User: The target is a MaoC family dehydratase from a Rhodospirillaceae bacterium: MPRLDRNLIGTVLEPVVAEVEKGEIRQFANAIGATDPIHTDLAAAQAAGYPNLVAPPTLVFCLAQRNAEPTKGLVKLGFDVAKLLHGEQHFEYFHPVCAGDTITLSTRIEDIYEKKGGLLEFMVQKTDAVNRDGTLCATMTAVVVQRHG

The starting binder is a nanobody: QVQLVESGGGLVQAGGSLRLACIASGRTSSIRTMAWFRQAPGKEREFVAAIWLSAGITYYGESVKGRFTISRDNAKNTVYLQMNRLKPEDTAVYFCAAAIGKAISIRGAQSADFWGQGTQVTVSS

Computed backbone of the complex, before any changes:
């Protein structure tokens, strides 16, 4: 089984551009059982100081996976994504995402490394979610694993 | 076939600025990414900057981050490299590169599908 190509460290995959809609936020909040009214009630969101409904943080993570990304970008770079197992995830949130926002999500291959004498290879993927004003709203770090033994 | 033509190279004193342009022609509709690489005498070709043409997302080599800016004018099939606070270490031939439907790797030139002939930038002390 081929090794993960360390020459691709630092490469940025094709970005996803997503427009965030009120109906999407409401449906997502209801599906995950989010009870804070800032996610579903416009008046409550505005009373809390937001311009519109606030997306739950996990919705921002889902935006990054639209159009089969990052899987599609990895396949184009030669990775066999069927052999990659999902490991750790880490999220950091810096700025709210609201209905009416346009969010650009870009994923960088942050690192590729081995453990256990090369039996395990790891790829670290970092995704930045940035609004149209250039504000970093969130970062998401995923570690995926390829086993060789 | 795609042709890439660089311009804007020259001699400049340290601390100065220079702006390179790369015009793409031919079958350009499939190009997703354009980039700049540079090569000093006796060294391997080094990644400088890249841009995803549709979204305008950019990424940079560590040695130029904060000093160089890549930008695009899609109507003119042109990308630019604004180089500020130039150092003698920036002296190199600068090459434009393009890729069909994929990212250009920060670690190596092999991900690029098309290359220009290069333009010389010389930074004197």
């Amino acid at each position: 089984m081929p090794r993960l190509d360390r020459n691709l460290i630092g490469t940025v995959l094709e970005p996803v551009v997503a427009e965030v809609e009120k109906g999407e936020i409401r449906q997502f909040a209801n599906a995950i059982g989010a009870t804070d009214p800032i996610h579903t009630d416009l008046a409550a969101a505005q009373a809390a100081g937001y311009p519109n409904l606030v997306a739950p943080p996990t919705l921002v993570f889902c935006l990054a996976q639209r159009n089969a990304e990052p899987t599609k970008g990895l396949v184009k770079l030669g990775f066999d994504v069927a052999k990659l197992l999902h490991g750790e995830q880490h999220f950091e949130y810096f700025h709210p995402v609201c209905a009416g926002d346009t969010i650009t999500l870009s994923t960088r291959i942050e690192d590729i490394y081995e453990k256990k004498g090369g039996l395990l290879e790891f790829m670290v993927q970092k995704t930045d979610a940035v609004n149209r004003d250039g504000t970093l709203c969130a970062t998401m770090t995923a570690v995926v694993v390829q086993r060789h033994g | 076939q795609v042709q890439l033509v660089e311009s804007g190279g020259g001699l400049v004193q340290a601390g100065g600025s220079l702006r390179l342009a790369c015009i793409a022609s031919g079958r350009t509709s499939s190009i997703r990414t354009m980039a700049w690489f540079r090569q000093a005498p006796g060294k391997e070709r080094e990644f400088v900057a890249a841009i995803w043409l549709s979204a305008g997302i950019t990424y940079y080599g560590e040695s130029v981050k904060g000093r160089f800016t890549i930008s695009r004018d899609n109507a003119k099939n042109t990308v630019y490299l604004q180089m500020n606070r130039l150092k003698p270490e920036d002296t190199a031939v600068y090459f434009c590169a393009a890729a069909i439907g994929k990212a250009i790797s920060i670690r190596g030139a092999q991900s690029a599908d098309f290359w220009g002939q290069g333009t010389q930038v010389t930074v004197s002390s």

Where do they meet?

Reply: Mainly along the target's I9 to P15 loop and the adjoining helix carrying R6 and N7. The binder's CDR2 covers V12 to P15, while CDR3 lies against N7, I9 and G10. Numbering is sequential along each chain, not an antibody scheme. All structures and binding effects here are computed, with no experimental measurements behind them.

User: Consider R32L in the binder's CDR1. Does it raise, lower or preserve predicted binding?

Reply: It lowers it sharply against the parent, the best design so far, leaving no reliable pose. R32 only grazes target E14, but leucine removes a positive charge near that acid, which may matter more than the slight contact suggests.

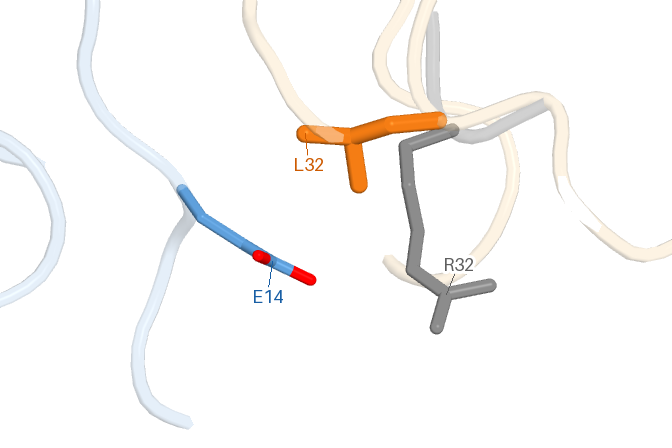
R32L overlaid on the parent's pose near target E14, with the old side chain gray, the new one orange and target residues blue. Here and below, any dashes link polar atoms that lie close in one sampled model; only those that persist from model to model count as bonds in the text.

User: Is W52Y, in CDR2, something I'd regret ordering?

Reply: Probably; predicted binding gets far worse, with no dependable placement. W52 hydrogen-bonds to the backbone of target V12 and rests against V12, L13, E14 and P15. Tyrosine's smaller ring probably cannot supply both that coverage and that bond.

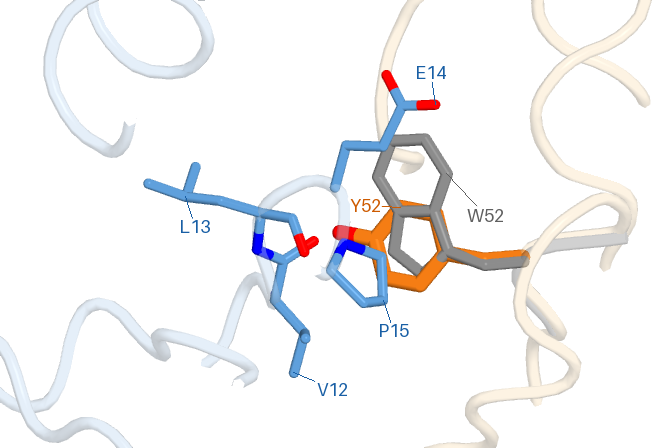
W52Y overlaid on the parent's pose, with target V12 to P15.

User: Tell me if Y59R, also in CDR2, compromises binding.

Reply: Yes, severely in the prediction, which finds no convincing complex. Y59 lies against target V12, and a flexible, charged arginine is likely a poorer partner for valine than an aromatic ring.

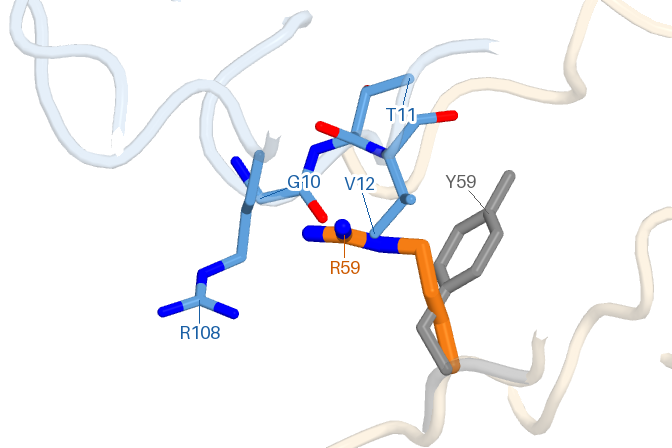
Y59R overlaid on the parent's pose, with target G10, T11 and V12.

User: Does R32Y leave binding unchanged?

Reply: No, predicted binding drops steeply and the pose becomes uncertain. Like leucine, tyrosine offers no positive charge to target E14, a plausible shared cause.

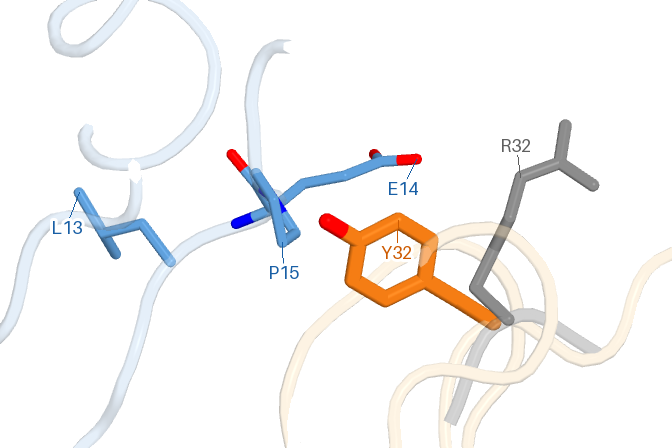
R32Y overlaid on the parent's pose, with target L13, E14 and P15.

User: Consider G108I in CDR3. Which way does binding move?

Reply: Far down, in the prediction, with no trustworthy pose. G108 just brushes target N7. A bulky, branched isoleucine may crowd that spot or distort the binder's loop.

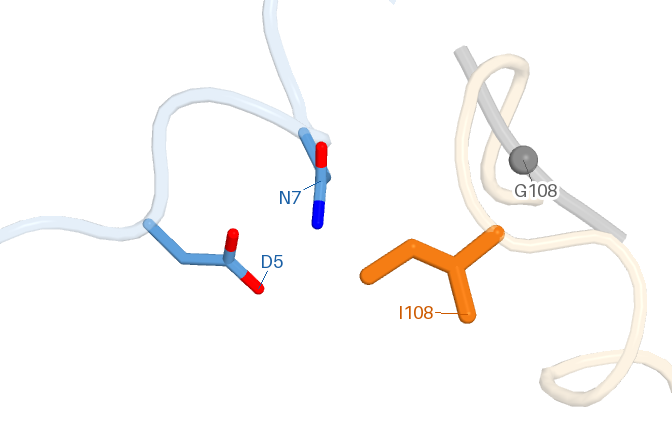
G108I overlaid on the parent's pose, with target D5 and N7.

User: Would I regret ordering W52N?

Reply: Probably; modelled binding is much worse, and no clear pose emerges. Asparagine can donate a hydrogen bond but cannot span target V12 to P15. Together with the tyrosine result, this suggests that tryptophan's broad surface matters.

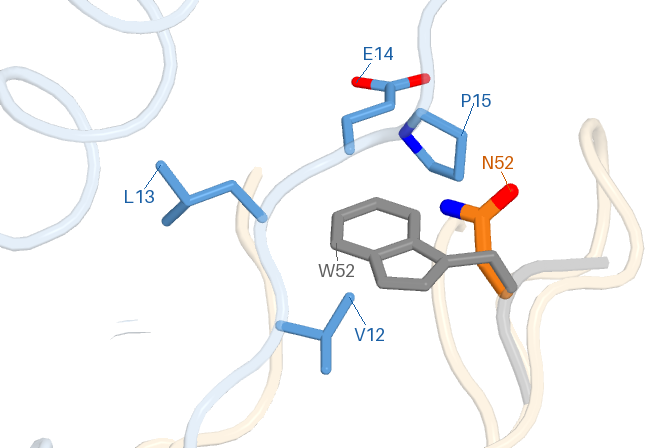
W52N overlaid on the parent's pose, with target V12 to P15.

User: Tell me if R107S, in CDR3, compromises binding.

Reply: No, predicted binding stays about the same. R107 touches target N7 and I9 but sits near the like-charged R6. Serine avoids that repulsion, still touches N7, and hydrogen-bonds to its backbone through both side chain and main chain. However, the I9 contact goes, as does binder W52's packing against target V12. Gains and losses may cancel, and the parent keeps R107.

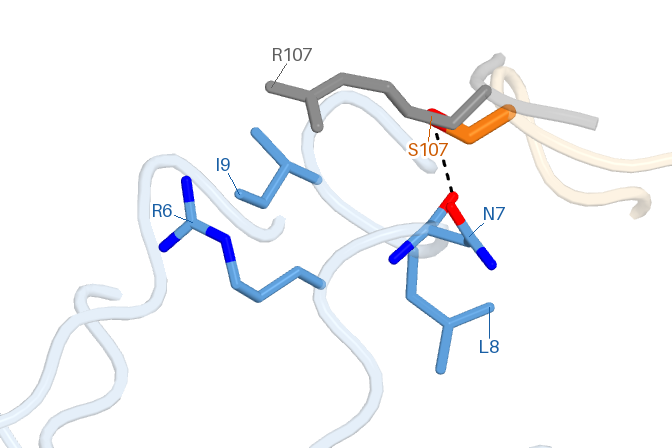
R107S beside target R6, N7, L8 and I9.

User: Does I106P, next door, leave binding unchanged?

Reply: No, predicted binding rises greatly. I106 rests against target G10, whereas proline meets both G10 and T11. Its ring may fit this stretch more closely and hold CDR3 in a suitable shape. This candidate becomes the parent.

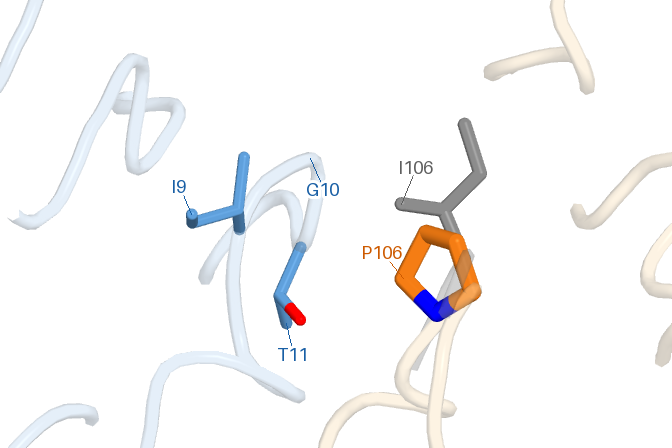
I106P beside target I9, G10 and T11.

User: Consider R107L on that parent. Is binding raised, lowered or preserved?

Reply: Greatly lowered, by prediction, without a credible pose. Here R107 touches target N7 and I9 and shares a main-chain hydrogen bond with N7. Since serine is tolerated in the earlier parent, lost charge alone seems an unlikely cause. A branched, hydrophobic side chain may suit this polar spot poorly.

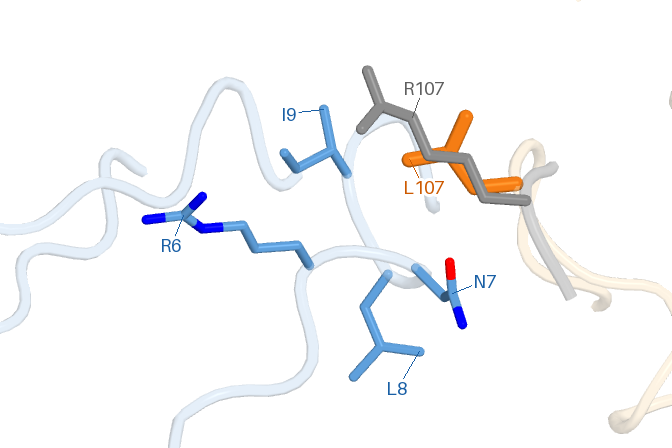
R107L overlaid on the parent's pose, with target R6 to I9.

User: Is S105D, in CDR3, an order I'd regret?

Reply: Probably; computed binding is far weaker, with no settled placement. S105 hydrogen-bonds to target T11 and the backbone of N7. Aspartate lacks the donating hydroxyl and may push a negative charge against backbone oxygens.

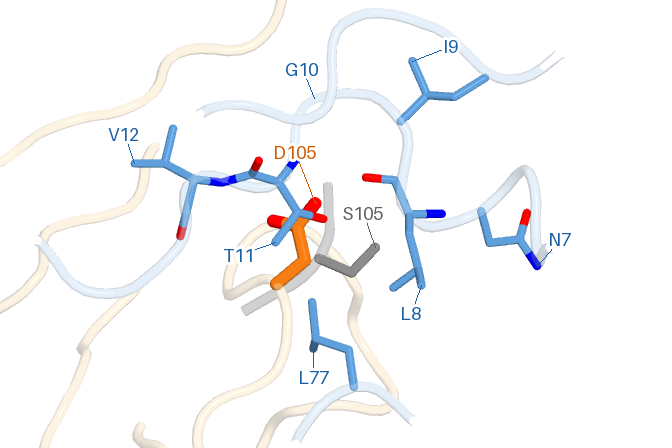
S105D overlaid on the parent's pose, with target N7 to V12 and L77.

User: Tell me whether R107Y compromises binding.

Reply: Yes, heavily, according to a prediction that yields no reliable complex. A rigid ring may be hard to accommodate where arginine lies along target N7 and I9. The results at this position seem to favor a small or flexible polar side chain.

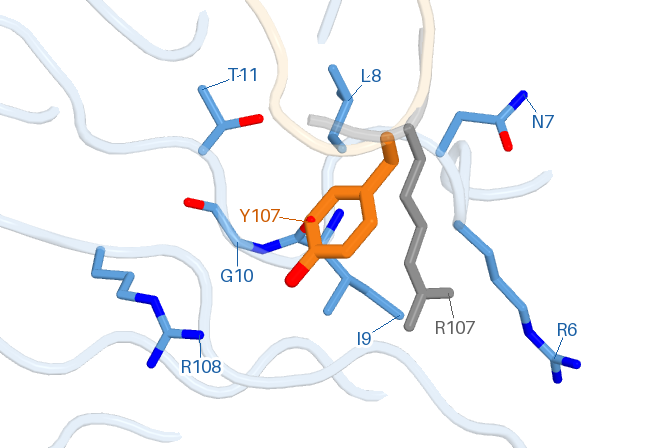
R107Y overlaid on the parent's pose, with target R6 to T11.

User: Does G108A leave binding unchanged?

Reply: No, predicted binding goes up. Alanine only skims target N7, as glycine does, and binder S105 loses its hydrogen bond to the N7 backbone, so these contacts don't explain the gain. A methyl group may steady the loop where isoleucine is too large. This candidate is the new parent, carrying both P106 and A108.

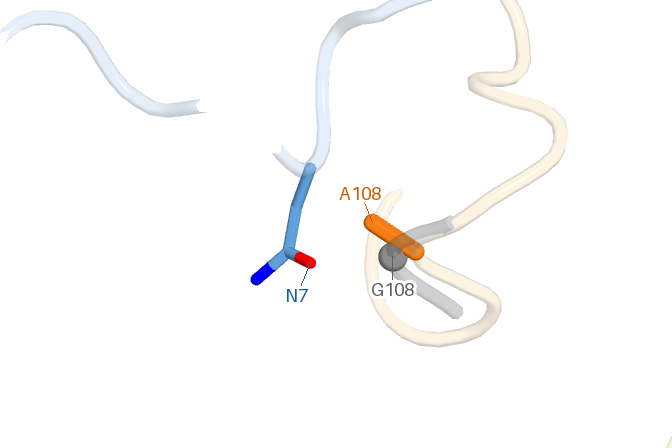
G108A beside target N7.

User: Consider S105F. What happens to binding?

Reply: It is predicted to fall a long way, with no dependable pose. S105 now nestles against target T11 and hydrogen-bonds to it. Phenylalanine cannot make that bond and probably lacks room. Like aspartate, it gives up a small hydroxyl side chain.

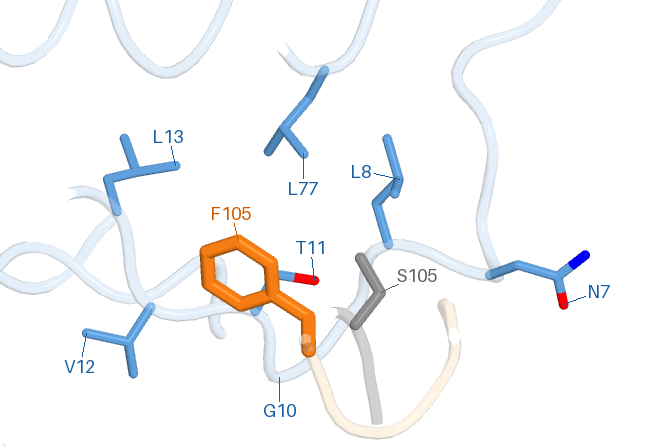
S105F overlaid on the parent's pose, with target N7, G10, T11 and L77.

User: Would I regret ordering R32Y on this parent?

Reply: Probably; predicted binding is again far worse and the pose unresolved. R32 now forms a salt bridge with target E14, which tyrosine cannot replace. That strengthens the inference that charge matters here.

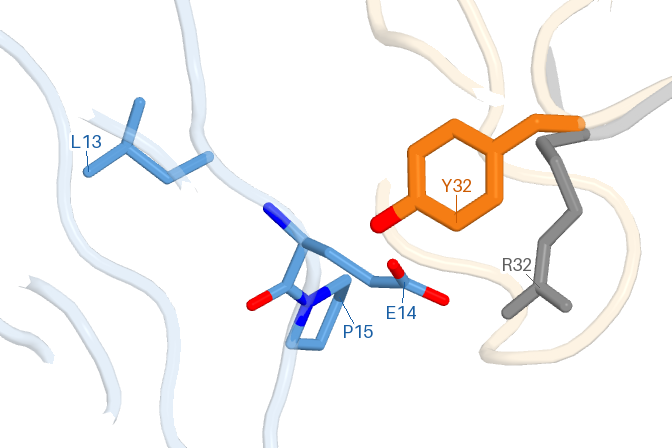
R32Y overlaid on the current parent's pose, with target L13, E14 and P15.

User: Tell me if P106V compromises binding.

Reply: Yes, predicted binding suffers greatly, and no pose is convincing. P106 sits against target G10 and T11. Valine is similar in size but, like the original isoleucine, lacks the ring, so proline's shape and backbone restraint probably matter more than hydrophobicity. P106 stays.

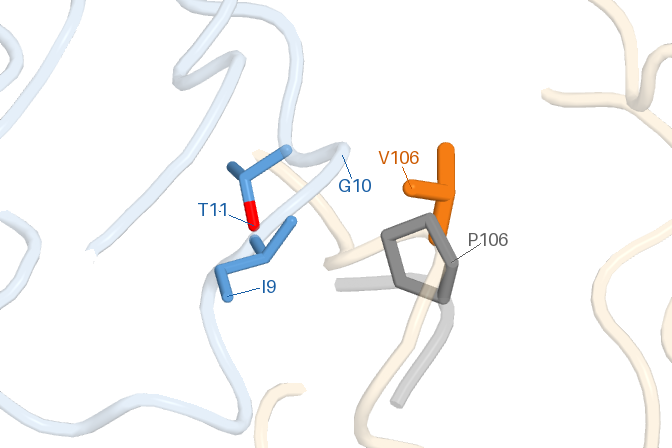
P106V with target I9, G10 and T11.

User: Which design comes out best overall?

Reply: The one carrying I106P and G108A, with far better predicted binding than the start and a confidently modelled interface: QVQLVESGGGLVQAGGSLRLACIASGRTSSIRTMAWFRQAPGKEREFVAAIWLSAGITYYGESVKGRFTISRDNAKNTVYLQMNRLKPEDTAVYFCAAAIGKAISPRAAQSADFWGQGTQVTVSS

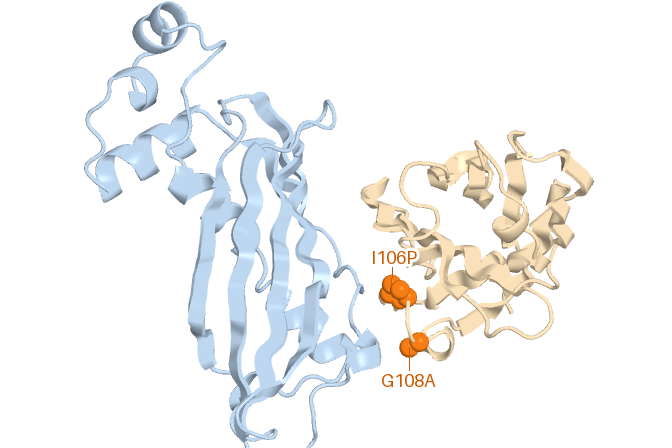
The whole final complex, with the target pale blue, the binder pale orange and the replaced side chains, P106 and A108, as orange spheres.

User: What does this target want from a binder?

Reply: The predictions favor close cover of its I9 to P15 loop. In CDR2, that means tryptophan at 52, spanning target V12 to P15 and bonding to the V12 backbone, and an aromatic Y59 against V12. Binder A55 and I57 also touch target P15, with I57 reaching T104 and S106, though neither is varied here. In CDR1, a positive R32 pairs with target E14.

In CDR3, they favor a small hydroxyl at 105 for target T11, proline at 106 against G10 and T11, and alanine at 108 near N7. Position 107 takes arginine or, in the starting design at least, serine.

They argue against removing the charge at 32, shrinking 52, putting arginine at 59, swapping proline for a branched side chain at 106, placing an acid at 105, or adding bulky hydrophobic groups at 105, 107 or 108.